# Mutating a nanobody against a prophage protein

Target, a prophage protein: MEKKVIIGGKEVRLVSSGATPIFYKNAFKADFFEDFGEIMEIADTASKAKKGQEMKALLPMFKSGQIAKLYNFMWVYAKNADQSIKPLDEWIESFDEFPLFDFLQELMDLMMSSITTKKG

Starting nanobody, numbered sequentially along its chain: EVQLVESGGGVVQPGGSLRLSCAASGFFLVFYNMYWYRQAAGIERELIARIRFSGRLEYVDSVKGRFTISRDNSENTMYLQMNSLRAEDTGLYYCAKRAHRYGEGSYLIWGQGTLVTVSS

Backbone model:
Amino acid sequence: MEKKVIIGGKEVRLVSSGATPIFYKNAFKADFFEDFGEIMEIADTASKAKKGQEMKALLPMFKSGQIAKLYNFMWVYAKNADQSIKPLDEWIESFDEFPLFDFLQELMDLMMSSITTKKG
Amino acid sequence: EVQLVESGGGVVQPGGSLRLSCAASGFFLVFYNMYWYRQAAGIERELIARIRFSGRLEYVDSVKGRFTISRDNSENTMYLQMNSLRAEDTGLYYCAKRAHRYGEGSYLIWGQGTLVTVSS
């Protein structure tokens, strides 16, 4: 699956593959599926929040370090699309902002496609 | 609506300390670069410190070692701890956020400012 998103005025290509969990572990020394579960909690919280109260519902979650994991997922899908991008710490610094909730649905679609290989 | 509200300014003697706050509403500050500026009389506003959305901290030389920027993402608030204050630190202190308008480029959104006076 491929998505294109705009991050800080820059177009970024994102691609999922069946090898994504291995790339994630190699890059971050962390389990893809465990971190996936934590990101799903953010999406669930956002979907259940009353209109106009999404900030109030989500602010407490930012103490858990889930923000760093969101960046991990974004980078791994961007790296799949373009092998020439810098390591996460450098790549992140190329943006003036990273408004993650503007493209959270695209990220979720890619994450689901990474664990549901519908074409074998 | 994006709003920034600075507080914590006051009158202090040279060598003293103050802690400024920048309360943000209408956006999650953790996803954006946030800035501290100051303006002395007869001078344009000058950047003094930045915290990137990544957490990286940057300071101009005149405040490095004396000022510390931080944030509490669960309170959606940025801070500036000012130590070893000098008379030349007197001025109006603003926090700022970069914003984009399609077709017009980027611009800064400012708070109202909080006054810091360092006097003997």

All structures and binding effects described here were computed, not measured.

## The CDR2 loop

The first mutant carried R52->S in the binder's CDR2. Owing to this mutation, the predicted complex weakened. Neither the starting design nor the mutant could be placed reliably on the target, so no contacts explained the loss. The starting sequence remained the working design.

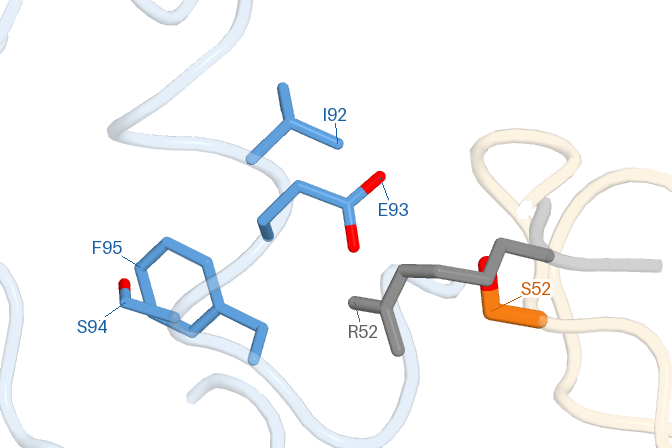
R52->S, with the old side chain in gray, the new one in orange and target residues I92, E93, S94 and F95 in blue. Each close-up shows one of several predicted models, with close polar atoms joined by dashes; the description keeps to bonds found in a majority of the models.

R56->E, in the same loop, left the binder predicted to stick about as tightly as before. The mutation reversed a charge, but the binding geometry was uncertain with either residue, and R56 was kept.

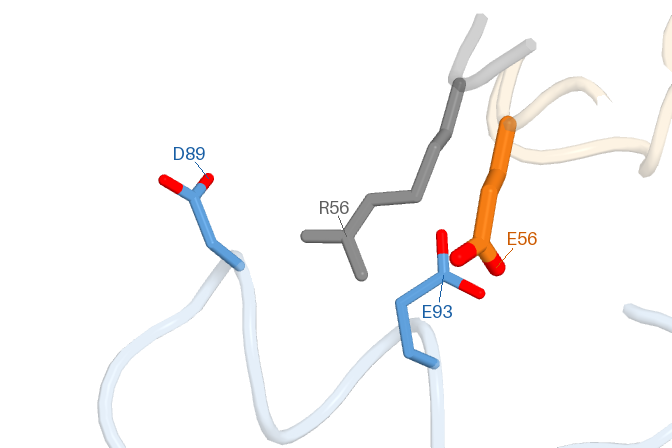
R56->E, shown with target residues D89 and E93.

With S54->T, the binder's modelled grip tightened greatly. A well-defined complex emerged, in which T54 lay against target I92 and E93 and hydrogen-bonded to E93. Threonine keeps serine's hydroxyl and adds a methyl group, which probably suited a spot where a nonpolar residue adjoins an acidic one. This mutant became the working design.

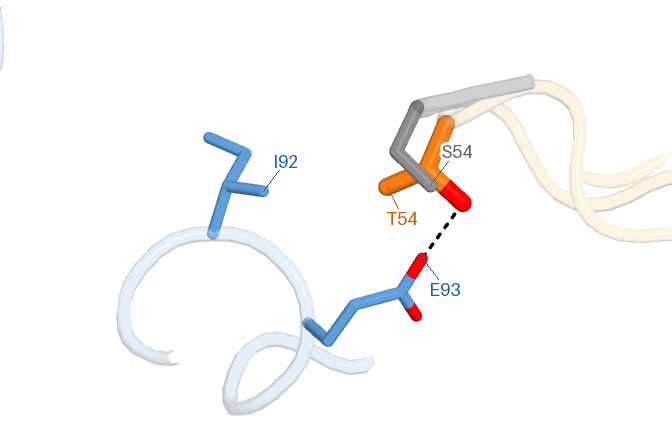
S54->T beside target residues I92 and E93.

## CDR1 and the target helices

Owing to F28->R in CDR1, the predicted complex weakened sharply. Binder F28 had nestled among target M55, L58, L59, F62 and F101, whereas the mutant had no dependable placement. That hydrophobic patch presumably offered nothing to repay the cost of stripping water from a charged side chain.

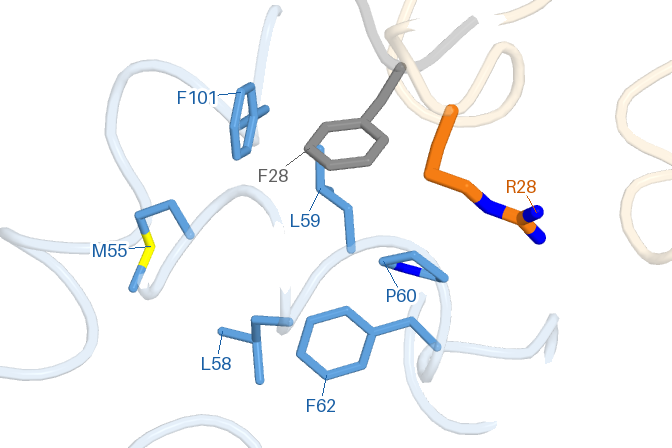
F28->R with target residues M55, L58, L59, F62 and F101.

Put simply, F31->L made the binder stick less tightly in the prediction. The F31 ring in CDR1 had reached target F62, I67, L100 and F101, but leucine touched only F62. Binder V30 also lost target I67, and binder F53 lost target D96. The smaller side chain apparently covered too little of this nonpolar surface.

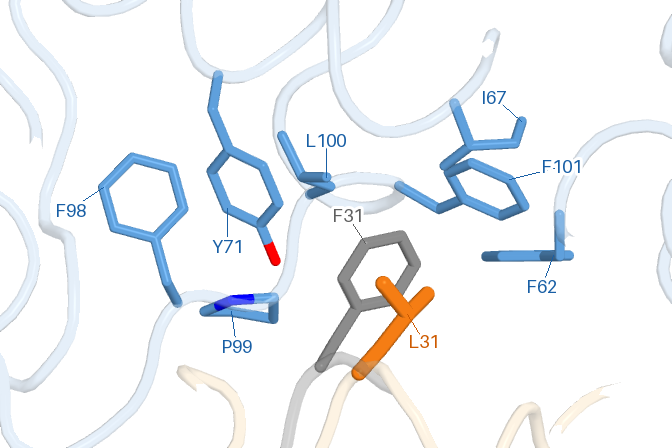
F31->L with target residues F62, I67, L100 and F101.

The computed grip of the F31->V mutant also loosened. Valine kept target I67, L100 and F101 but gave up F62. Binder V30 and F53 lost the same contacts as in the leucine mutant, although binder R52 gained a hydrogen bond to the backbone of target D96. Neither replacement seemed able to span the whole patch, and F31 stayed.

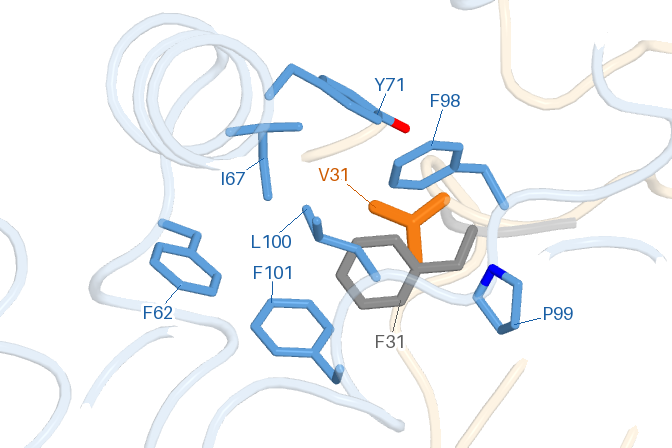
F31->V with target residues F62, I67, L100 and F101.

Owing to F28->W, the modelled complex weakened. Tryptophan retained target M55 and F101 and reached E54, but let go of L58, L59 and F62. Elsewhere the binder gained contacts with target P99 and D96 while losing others with I67 and I92. The larger ring probably could not sit where phenylalanine had, so being aromatic was not enough.

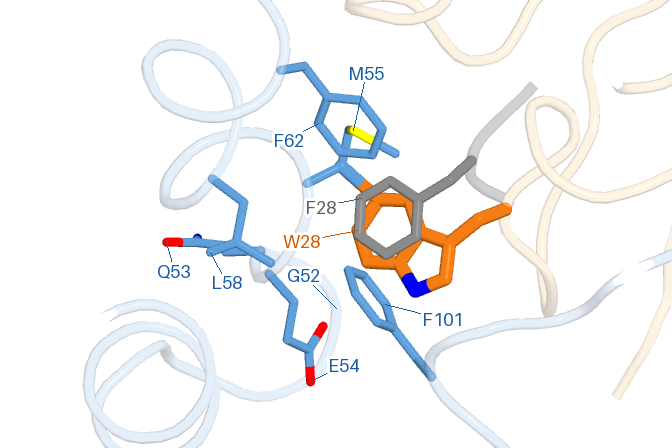
F28->W with target residues E54, M55, L58, F62 and F101.

## CDR2 and the target segment around E93

R52->L was predicted to make the binder stick far less tightly. Binder R52 had formed a salt bridge with target E93 and hydrogen bonds to the backbone of E93 and F95. A leucine side chain can do neither, which may explain why the mutant could not be positioned with any certainty.

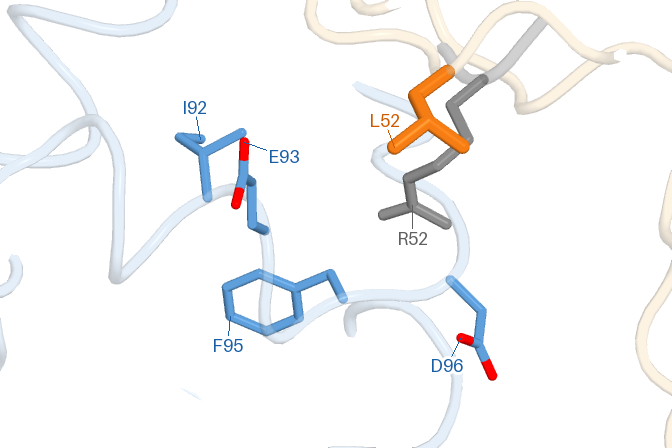
R52->L with target residues I92, E93, F95 and D96.

The predicted grip of the F53->L mutant tightened greatly. In CDR2, leucine kept phenylalanine's contacts with target Y71, I92, D96 and E97 but dropped F95 and F98. Binder F31 now reached target F98 and P99, and binder N33 exchanged its earlier hydrogen bond to the backbone of target D96 for one between the two backbones. Binder V30 lost target I67, and binder R52 lost its bond to target F95.

A smaller residue at position 53 may have let CDR1 settle against the target loop, so that a side chain touching less of the target improved the overall fit. F53->L joined S54->T in the working design.

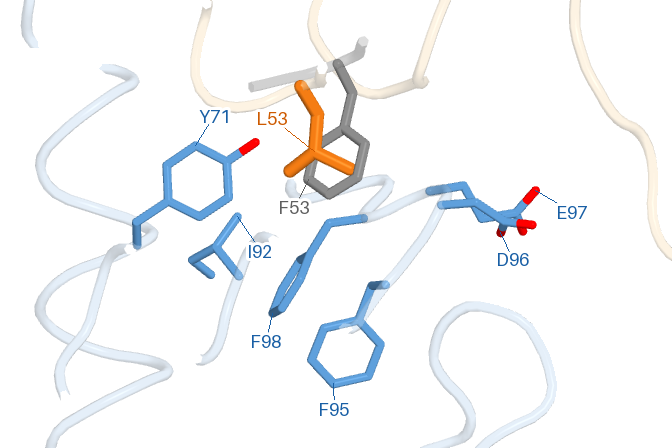
F53->L with target residues Y71, I92, F95, D96, E97 and F98.

## CDR1 and the target loop

Owing to F31->L, now made alongside L53, the computed complex weakened. Leucine preserved the backbone hydrogen bond with target F98 and the contacts with P99, L100 and F101, but no longer rested against F62, I67 or F98. Binder L53 picked up target F98, evidently without making up the difference.

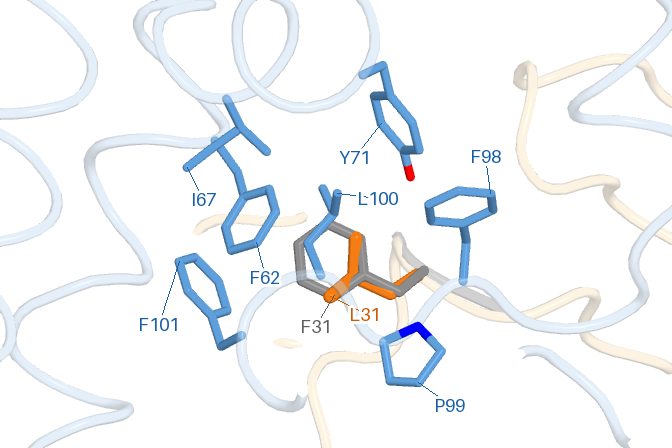
F31->L with target residues F62, I67, F98, P99, L100 and F101.

V30->I in CDR1 left the binder expected to stick much as before. Both side chains touched only target F62, and binder L53 gained a contact with target F98. The extra carbon seemed to find nothing useful to cover, and V30 was retained.

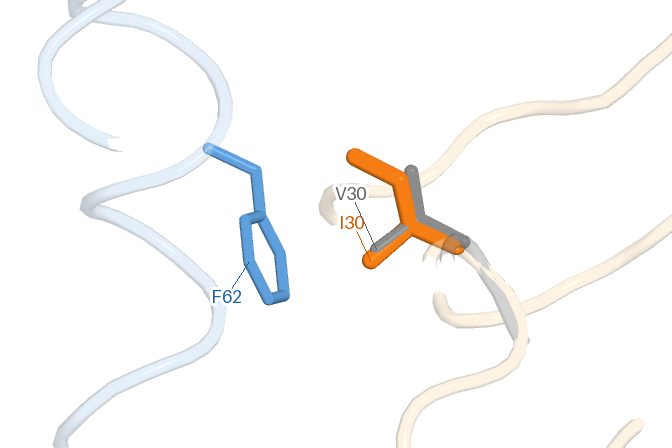
V30->I beside target residue F62.

The modelled grip of the N33->K mutant loosened. Binder N33 had lain against target D96, with their backbones hydrogen-bonded. Lysine instead reached target E93 and bonded to the backbone of E93 and F95. Other CDR1 residues gained contacts with target I67, L70 and P99, but binder F31 lost its hold on F98 and P99, including its backbone bond. Although a positive charge might seem suited to this acidic stretch, the long side chain probably pulled the loops out of alignment.

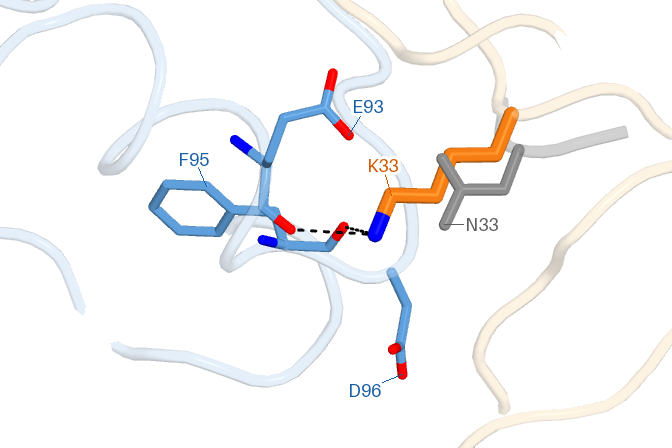
N33->K with target residues E93, F95 and D96.

## The acidic surface facing CDR2 and CDR3

Owing to R56->N in CDR2, the predicted complex weakened. Arginine had made a salt bridge with target E93, which the shorter, neutral asparagine only grazed. The ion pair therefore seemed useful in this complex. The earlier indifference to R56->E had come in a design with no settled geometry, where there may have been no such pair to lose.

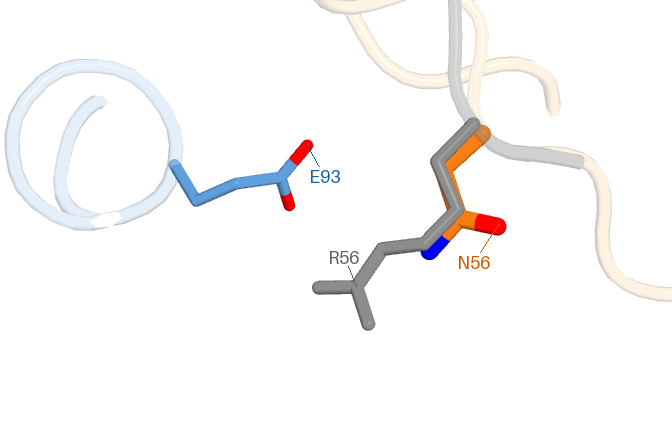
R56->N beside target residue E93.

Put simply, R98->H in CDR3 made the modelled binder stick more tightly. Arginine's salt bridge with target D96 gave way to histidine lying against D96 and E97, and binder N33 gained a hydrogen bond to D96. Binder H100 left target D96 and E97 and gained a contact with G9. The compact ring may have fitted this loop better while freeing D96 for N33, outweighing the lost ion pair. R98->H was added to the working design.

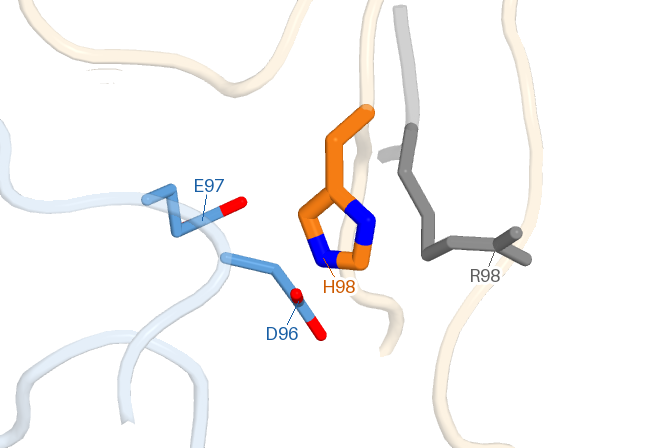
R98->H with target residues D96 and E97.

## CDR1 and CDR2 across the interface

With F31->I, the predicted grip loosened drastically. Binder F31 had touched target F62, I67 and the run from F98 to F101, whereas the mutant gave no trustworthy complex. Isoleucine branches close to the backbone and may have fitted poorly, but valine does too and had cost less in an earlier design. The contacts did not explain the size of this loss.

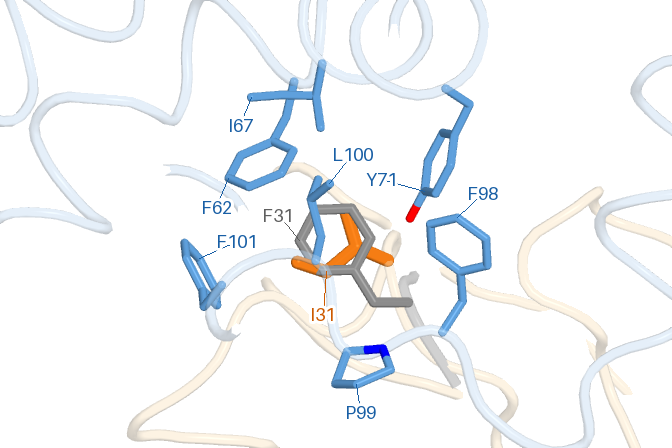
F31->I with target residues F62, I67, F98, P99, L100 and F101.

Owing to F31->L, this time in the binder carrying H98, the computed complex again weakened. Leucine held target P99, L100 and F101 and the backbone bond with F98, but lost the ring's packing against F62, I67 and F98. The change in CDR3 had apparently not eased the need for reach at this position.

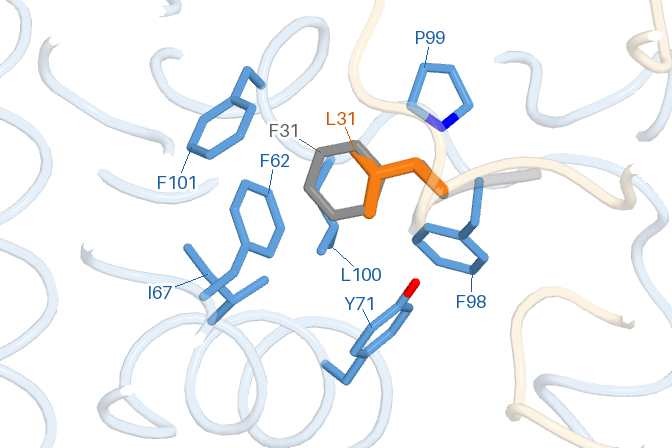
F31->L with target residues F62, I67, F98, P99, L100 and F101.

R52->H was predicted to leave the binder sticking about as before. In this working design, R52 only brushed target E93, while histidine lay against it and hydrogen-bonded to the backbone of E93 and F95. Together with the earlier losses for serine and leucine, this suggested a preference for a polar side chain long enough to reach the target, though the backgrounds differed. The added bonds brought no clear gain, and R52 stayed.

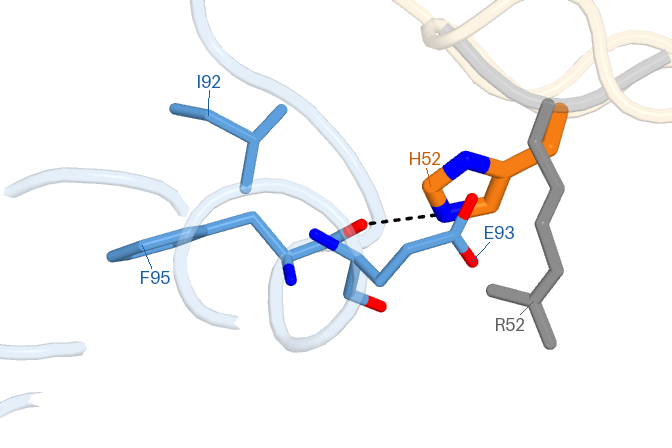
R52->H with target residues I92, E93 and F95.

When V30->I was repeated in this working design, the modelled grip neither tightened nor loosened appreciably. Isoleucine, like valine, met only target F62, and the mutation was not carried forward.

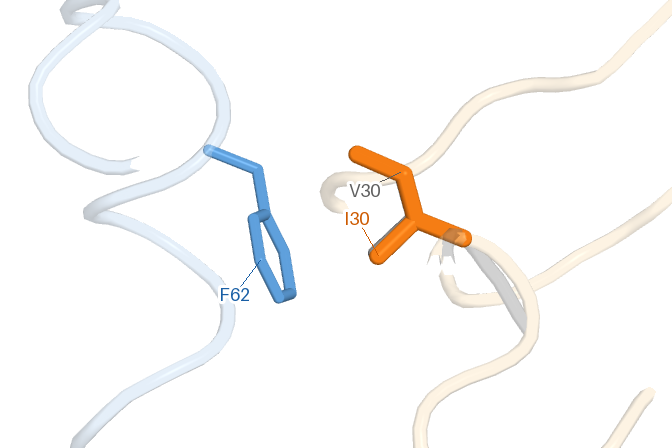
V30->I next to target residue F62.

With F31->M, the predicted complex stayed about as strong as before. Methionine lost packing against target I67 and F98, but kept F62, P99, L100 and F101 and the backbone bond with F98. Long and flexible, it bridged from F62 to L100 and F101, which no leucine or valine mutant had managed. That span therefore seemed to matter more than an aromatic ring. The working design kept F31.

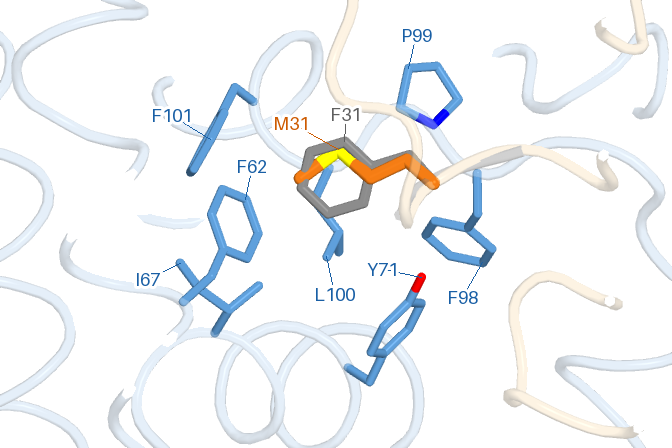
F31->M with target residues F62, I67, F98, P99, L100 and F101.

## The whole interface

The best design combined F53->L/S54->T/R98->H. It formed a well-defined modelled complex and was predicted to bind far better than the starting nanobody.

Its sequence: EVQLVESGGGVVQPGGSLRLSCAASGFFLVFYNMYWYRQAAGIERELIARIRLTGRLEYVDSVKGRFTISRDNSENTMYLQMNSLRAEDTGLYYCAKHAHRYGEGSYLIWGQGTLVTVSS

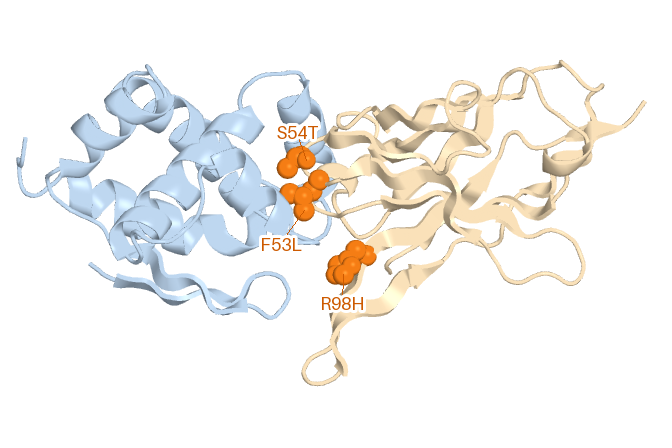
The whole final complex, with the target in pale blue, the binder in pale orange and the side chains of F53->L/S54->T/R98->H as orange spheres.

The predictions favored a binder that covered the target's hydrophobic patch with CDR1. At binder position 28, phenylalanine suited target M55, L58, L59, F62 and F101. Position 31 needed a nonpolar side chain stretching from target F62 to L100 and F101, either phenylalanine or methionine, while position 30 accepted valine or isoleucine. Binder framework residues N73, S74 and N76 bordered this patch but were not varied.

Along the target's acidic stretch, the predictions favored leucine at binder position 53, threonine at 54 against target I92 and E93, and arginine at 56 to pair with E93. Position 52 accepted arginine or histidine. Around target D96 and E97, asparagine at binder position 33 and histidine at 98 did better than the longer, positively charged alternatives, suggesting that fit counted for more than charge there.

The choices to avoid, on these predictions, were arginine or tryptophan at binder position 28, branched aliphatic residues at 31, lysine at 33, serine or leucine at 52, and asparagine at 56.